Substitutions in a minibinder against an archaeal FeS cluster biogenesis domain-containing protein

The target was an FeS cluster biogenesis domain-containing protein from Archaea.

Target sequence: MEIRVGKGSVTIDDKILERVGKNFIVLKLTTESGPCTDAMCQIITTAEAEIKDSIDPDLLTFQLSGGYLAMDPAVYRSIDRGRQSVSIRAGRKSPLTVRNFSFVQ

Starting binder sequence: NNSYLGYYGRLMRESFEEAKRRAGKESLSPEELVELARAMLRIRAERAERLEISREVYIENHRNSMLMVFGPELSEEQKRALEEYFRSLQ

Predicted structure:
């Protein structure tokens, strides 16, 4: 299923839509350590997805077949301004995997 | 249950309960519910302008929030009135 998110999109596998049911897929920013020098490490901002049974109503929401895709405004801005084609996939374990997201300030 | 409500969710709930108290009712008419939704949309539109969120997105977000906060307790008539209102905004 492909959901329009501003000028970009989010694609979600059908098996994830079944797992979500009436609940929420939450996209949020996260940080990871990148390459380090002697003085500092780079900070890499990326996105992760999680299924939750409740959310802060202040998140931006997009209707799915039964549940909702939810995200912070910063995630929305990145997908919209970057015209990104983000995908959410099932990993072998449960967390979900987010592909093709790039943070845009 | 308000465990998942943020600022706008709590404001919507409080405004809903206050409207019922002022009217002496246990539920709002479909018309009263649409007026509440209209008032709350103005507040969401102000936030959307600050965050550069498009009109299409904040209208959809507001519809979803109304259904999340109130949906389980709305009658079919109330739900139809809300959906008609949101369609009129397109």
């Amino acid at each position: 299923m492909e959901i329009r998110v501003g000028k970009g999109s989010v694609t979600i596998d059908d098996k994830i839509l079944e797992r979500v049911g009436k609940n929420f897929i939450v996209l949020k920013l996260t940080t990871e350590s990148g390459p380090c020098t002697d003085a500092m490490c780079q900070i890499i901002t990326t996105a992760e997805a999680e299924i939750k049974d409740s959310i802060d109503p202040d998140l931006l929401t997009f209707q799915l077949s039964g549940g909702y895709l939810a995200m912070d405004p910063a995630v929305y801005r990145s997908i919209d301004r970057g015209r990104q084609s983000v995908s959410i996939r099932a990993g072998r374990k449960s967390p979900l995997t987010v592909r093709n997201f790039s943070f845009v300030q | 249950n308000n465990s998942y409500l943020g600022y706008y969710g709590r404001l919507m709930r409080e405004s809903f309960e206050e409207a019922k108290r002022r009217a002496g009712k246990e539920s709002l008419s479909p018309e009263e519910l649409v007026e509440l939704a209209r008032a709350m949309l103005r507040i969401r539109a102000e936030r959307a302008e600050r965050l550069e969120i498009s009109r299409e997105v904040y209208i959809e977000n507001h519809r979803n929030s109304m259904l999340m906060v109130f949906g389980p307790e709305l009658s079919e008539e109330q739900k139809r009135a809300l959906e008609e209102y949101f369609r009129s905004l397109q």

All structures and binding changes described here were computed, and none was measured.

The first mutant, E56L/S65I, altered two residues in the binder's third helix that had only grazed the target, Glu56 at target Arg4 and Ser65 at target Pro57. It was predicted to bind more weakly than the starting sequence, which remained the working design. The model could not place it reliably, so the cause was unclear.

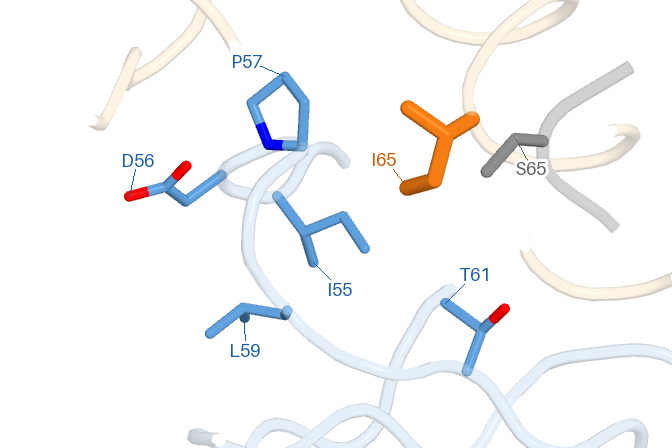
S65I is shown near target Pro57, Leu59 and Thr61, with the old side chain gray, the new one orange and target residues blue. In every panel, a dashed line is a polar contact in that particular model; a bond that most other predictions lack is treated as absent in the text.

N61S/M68L changed the same helix. Binder Asn61 had packed against target Leu60 and hydrogen-bonded to both the backbone and side chain of target Thr61, while Met68 lay on target Phe24. The modelled interaction became much stronger, and this mutant became the working design. Ser61 kept the packing and the backbone bond, and Leu68 settled against target Ile55 and Pro57. Binder Leu5 also reached that proline, and Arg44 bonded to the backbone of target Asp58 and Leu59. The smaller side chains may have let the binder sit closer to this loop.

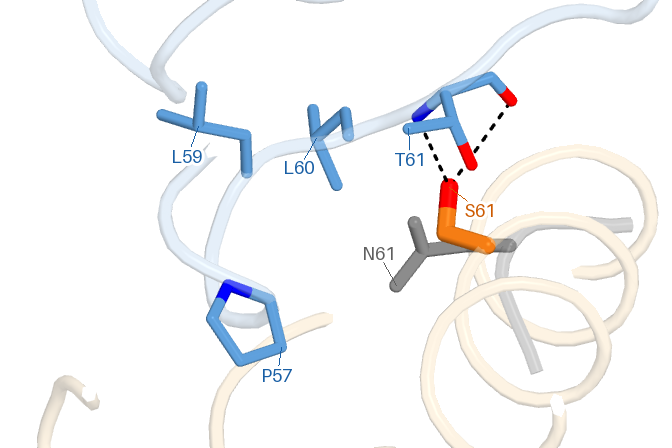
N61S is shown with target Pro57, Leu59, Leu60 and Thr61.

Y4R/L5M/Y7F lay near the binder's N-terminus, where Tyr4 had brushed target Ile55 and Asp56, Leu5 had packed on target Pro57, and the Tyr7 backbone had bonded to target Asp58. Predicted binding tightened, and all three substitutions were kept. Met5 and Phe7 preserved the earlier contacts and Arg4 only skimmed target Asp56, leaving the gain without an evident explanation.

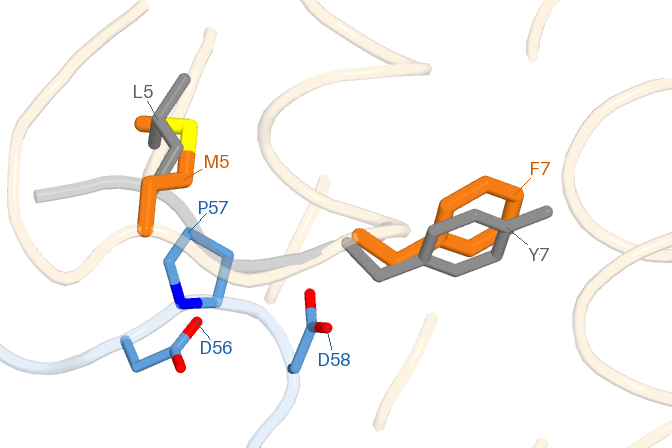
L5M and Y7F are shown beside target Asp56, Pro57 and Asp58.

In G6F/Y8N/E56H, the replaced residues were Gly6, whose backbone bonded to target Asp56; Tyr8, which packed on and bonded to target Asp58; and Glu56, which now formed a salt bridge with target Arg4. The mutant was predicted to bind far more weakly and was discarded. All those interactions disappeared, as did the packing of binder Met5 and Leu68. A bulky ring in place of glycine may have kept the backbone from approaching the target loop, although the other substitutions could also have contributed.

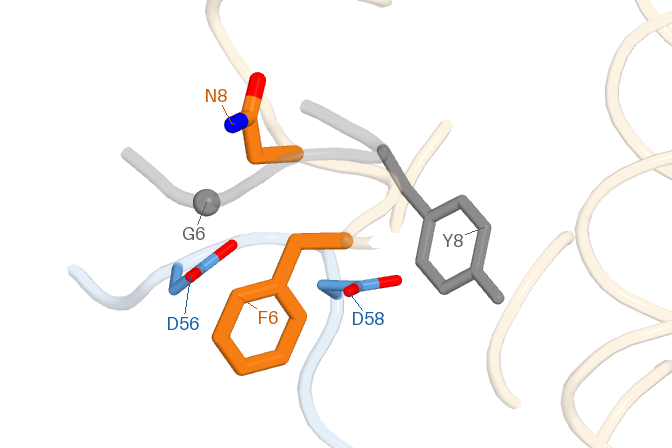
G6F and Y8N are shown with target Asp56 and Asp58, the old binder laid onto the new pose.

F7Y/Y8R replaced two residues at the start of the first helix, both of which had bonded through their backbones to target Asp58. The modelled interaction weakened sharply, and the pair was dropped. The binder shifted, with Arg8 resting on target Pro57 and binder Arg4 reaching target Lys22, Phe24 and Ile55. These contacts apparently could not make up for the lost backbone bonds to target Asp56 and Asp58.

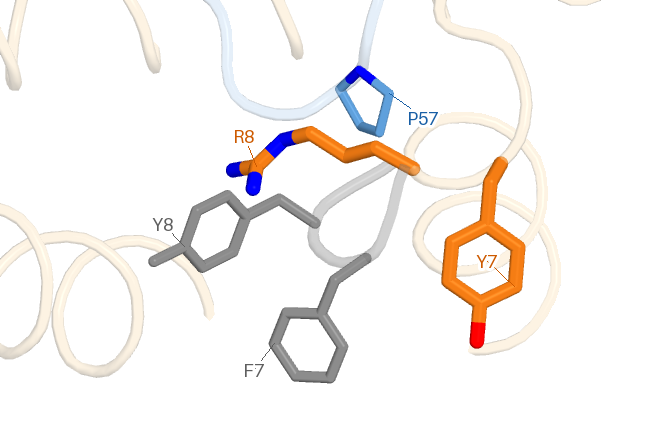
F7Y and Y8R are shown near target Pro57, the old binder laid onto the new pose.

L51P/I53L involved the end of the second helix and the following loop. Binder Leu51 had packed on target Pro73, and Ile53 on target Leu60, Pro73 and Tyr76. Predicted binding was much weaker, so neither was retained. Both positions lost target Pro73, and binder Val57 came away from target Leu60 and Tyr76. Proline may have distorted the helix end, or leucine may have fitted this hydrophobic patch less well.

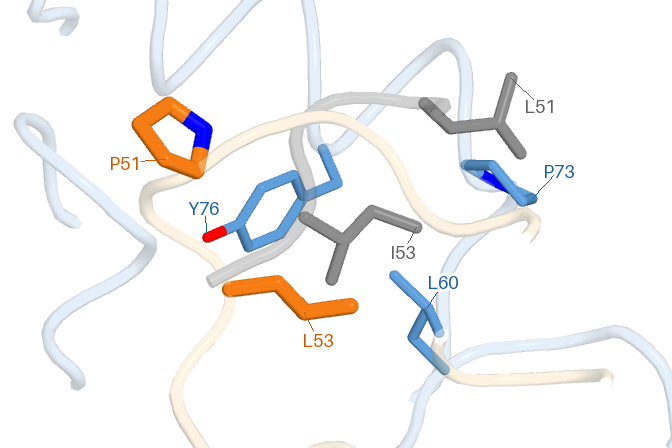
L51P and I53L are shown with target Leu60, Pro73 and Tyr76.

E52D/S61P altered Glu52, salt-bridged to target Arg81, and Ser61, which contacted target Leu60 and Thr61. This mutant was predicted to bind much more weakly and was set aside. No dependable pose emerged, but proline would be expected to disrupt the third helix, and the shorter aspartate might not reach the arginine.

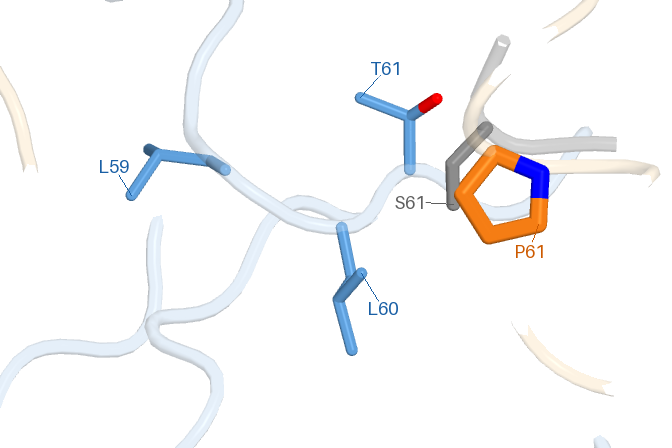
S61P is shown with target Leu59, Leu60 and Thr61.

R4L/S54P changed two binder loop residues: Arg4, in marginal contact with target Asp56, and Ser54, whose backbone bonded to target Tyr76. The modelled interaction got weaker, and the working design stood. Leu4 made no lasting contact, while Pro54 packed on the tyrosine without the bond, plausibly because proline has no amide hydrogen to donate.

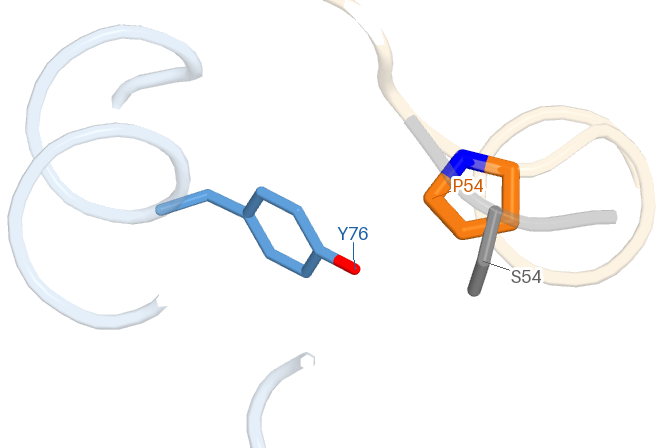
S54P is shown beside target Tyr76.

E52K/I53E/N64H affected the salt bridge of Glu52 to target Arg81, the hydrophobic packing of Ile53, and Asn64, which bonded to target Thr61 and lay against target Tyr68. Predicted binding fell steeply, and the mutant was rejected. Its placement was too uncertain to read contacts from, though a lysine facing arginine and a glutamate on a nonpolar patch were both likely liabilities.

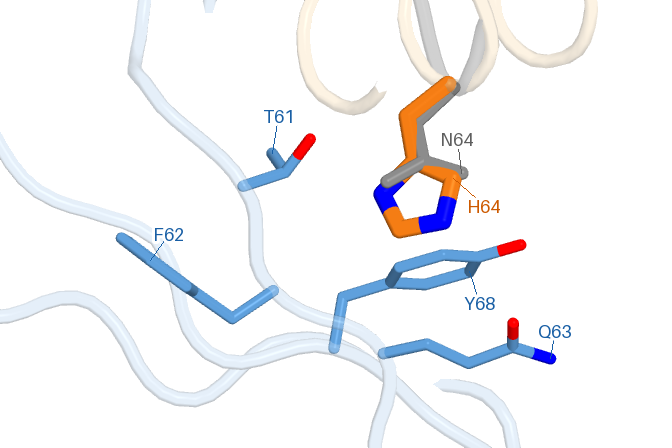
N64H is shown with target Thr61, Phe62, Gln63 and Tyr68, the mutant laid onto the earlier design's pose.

R4Y/Y8R restored the original tyrosine in place of Arg4, which grazed target Asp56, and again replaced Tyr8, which contacted target Asp58. The mutant was predicted to bind more tightly and became the working design. In a shifted pose, Arg8 packed on target Asp58, binder Met5 gained target Asp56, and Met12 covered target Pro57 and Asp58, although several backbone bonds were lost. A positive charge may suit this acidic loop, but the earlier result with F7Y/Y8R suggested that any benefit depended on neighboring residues.

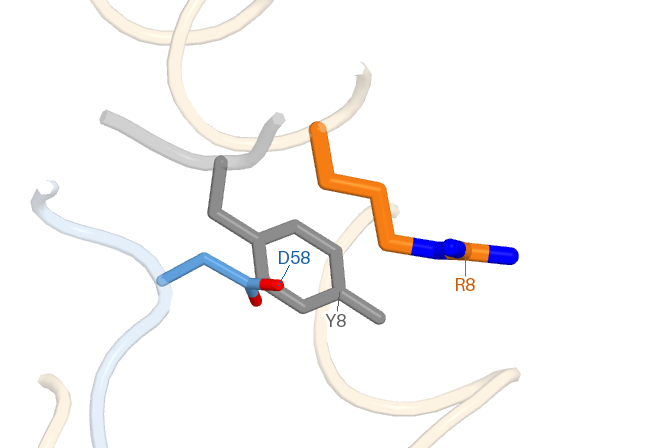
Y8R is shown with target Asp58, the old binder laid onto the new pose.

S65N/L68Q returned to the third helix. Ser65 now packed on target Pro57 and bonded to its backbone, and Leu68 lay on target Phe24 and Tyr68. The modelled interaction became far weaker, and both were discarded. Asn65 added hydrogen bonds to target Leu59 and Thr61, but Gln68 kept only target Phe24, and binder Arg47 lost its salt bridge to target Asp72. The extra bonds perhaps failed to repay the cost of burying two polar amides.

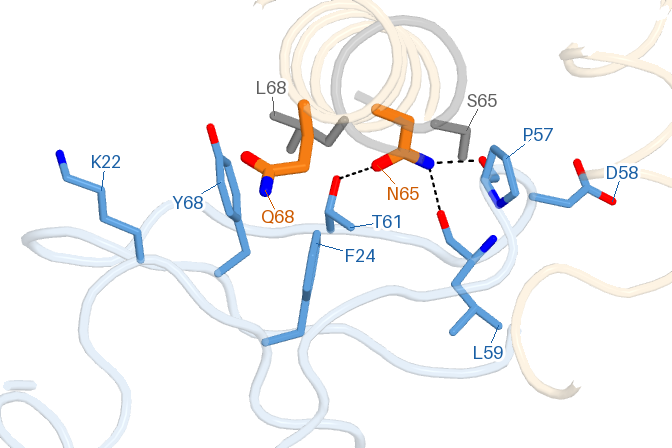
S65N and L68Q are shown with target Phe24, Pro57, Leu59, Thr61 and Tyr68.

I53V/F70L shrank two hydrophobic residues, Ile53 on target Leu60, Pro73 and Tyr76, and Phe70 on target Pro57. Much weaker binding was predicted, and the working design was unchanged. The pose shifted, Val53 no longer reached target Pro73, and Leu70 had no stable partner. Reduced coverage of the two target prolines was a plausible cause.

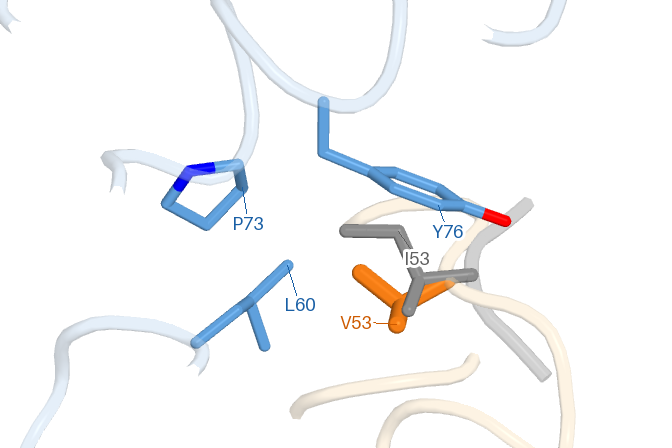
I53V is shown with target Leu60, Pro73 and Tyr76.

S3Q/L68A replaced Ser3, which scarcely met target Lys52, and Leu68, on target Phe24 and Tyr68. The modelled interaction weakened greatly, and the mutant was dropped. Gln3 made no persistent contact. Ala68 still touched both rings, but binder Arg47 lost target Asp72 and Leu51 lost target Arg77. Alanine may have been too small to hold the helix in position.

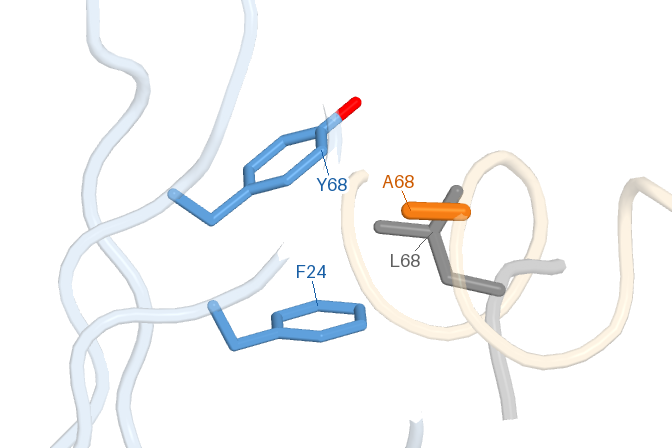
L68A is shown with target Phe24 and Tyr68.

In Y4D/R8N, the outgoing Tyr4 had brushed target Asp56 and Arg8 had packed on target Asp58. This mutant was predicted to bind far more weakly and was not kept. Asn8 still met target Asp58, but the binder moved and its Met12 and Arg47 both lost contact with that residue. Adding a negative charge and removing a positive one probably suited the acidic loop poorly.

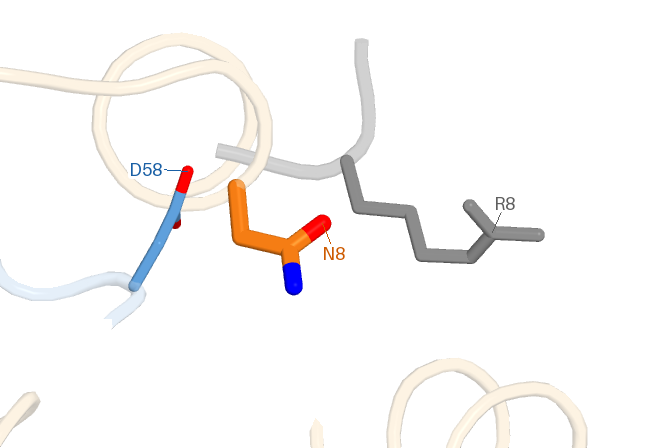
R8N is shown with target Asp58, the old binder laid onto the new pose.

S61N/S75T reverted Ser61, on target Leu60 and Thr61, and changed Ser75, a loop residue with no regular target contact. Predicted binding was much weaker, and both serines stayed. Asn61 regained its additional bond to target Thr61, but the pose shifted and binder Met5, Gly6 and Met12 lost contacts with the acidic loop. Since Thr75 also stayed clear of the target, the larger residue at position 61 was the likelier cause.

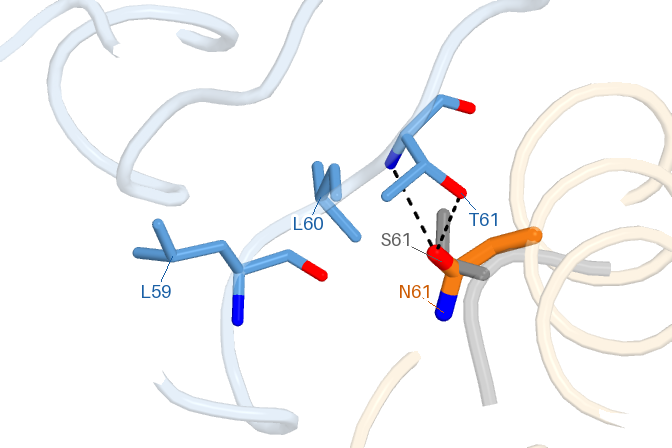
S61N is shown with target Leu59, Leu60 and Thr61.

Y4F/L68F put phenylalanine in place of Tyr4, at the edge of target Asp56, and Leu68, on target Phe24 and Tyr68. The modelled interaction got much weaker, and the mutant was rejected. Phe4 found no steady partner, Phe68 kept only target Tyr68, and binder Glu52 and Val57 lost target Arg77 and Tyr76, respectively. The ring at position 68 may have been too bulky or rigid for the site.

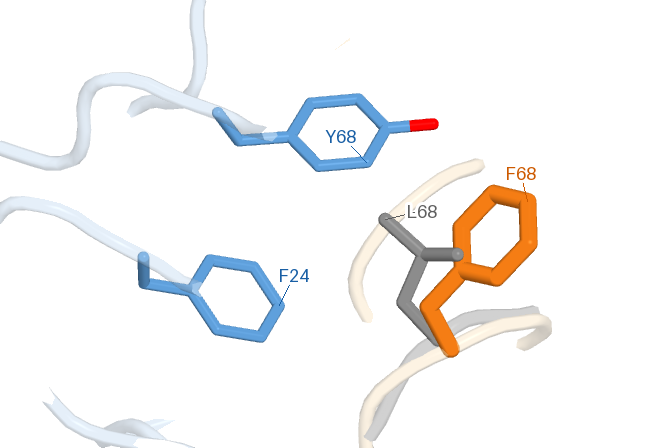
L68F is shown with target Phe24 and Tyr68.

The best design was therefore the one reached with R4Y/Y8R, which differed from the start by L5M/Y7F/Y8R/N61S/M68L. It was predicted to bind much more tightly than the starting binder, and its interface was modelled with confidence.

Final binder sequence: NNSYMGFRGRLMRESFEEAKRRAGKESLSPEELVELARAMLRIRAERAERLEISREVYIESHRNSMLLVFGPELSEEQKRALEEYFRSLQ

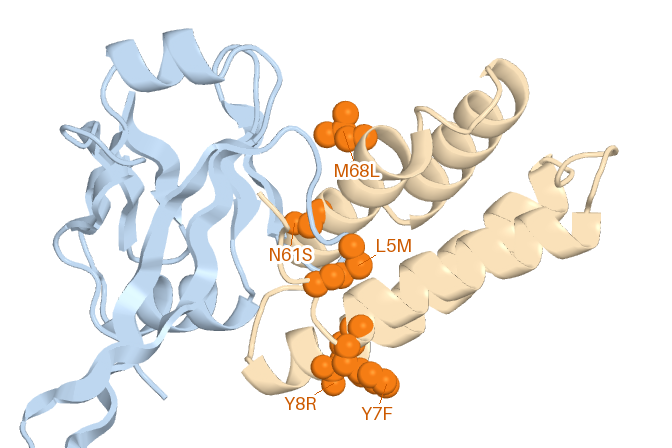
The final complex is shown with the target pale blue, the binder pale orange and side chains that differ from the start as orange spheres.

Overall, the predictions favored a binder that held three parts of the target, although substitutions were always combined and individual roles remained inferences. The target loop from Ile55 to Leu59 was best served by nonpolar cover from binder Met5, Met12, Val69 and Phe70, a glycine at position 6, and arginines at 8, 44 and 47 around target Asp58. The patch at target Leu60, Pro73 and Tyr76 suited the branched hydrophobic side chains of binder Leu51, Ile53 and Val57, with Glu52 pairing with a nearby target arginine. Along the third helix, the predictions favored small serines at 61 and 65, Asn64 bonded to target Thr61, and a medium-sized leucine at 68 against target Phe24 and Tyr68. They disfavored mutants with prolines at contact positions, added negative charge near the acidic loop, shortened or polar replacements for hydrophobic residues, or extra hydrogen bonds gained at the expense of packing.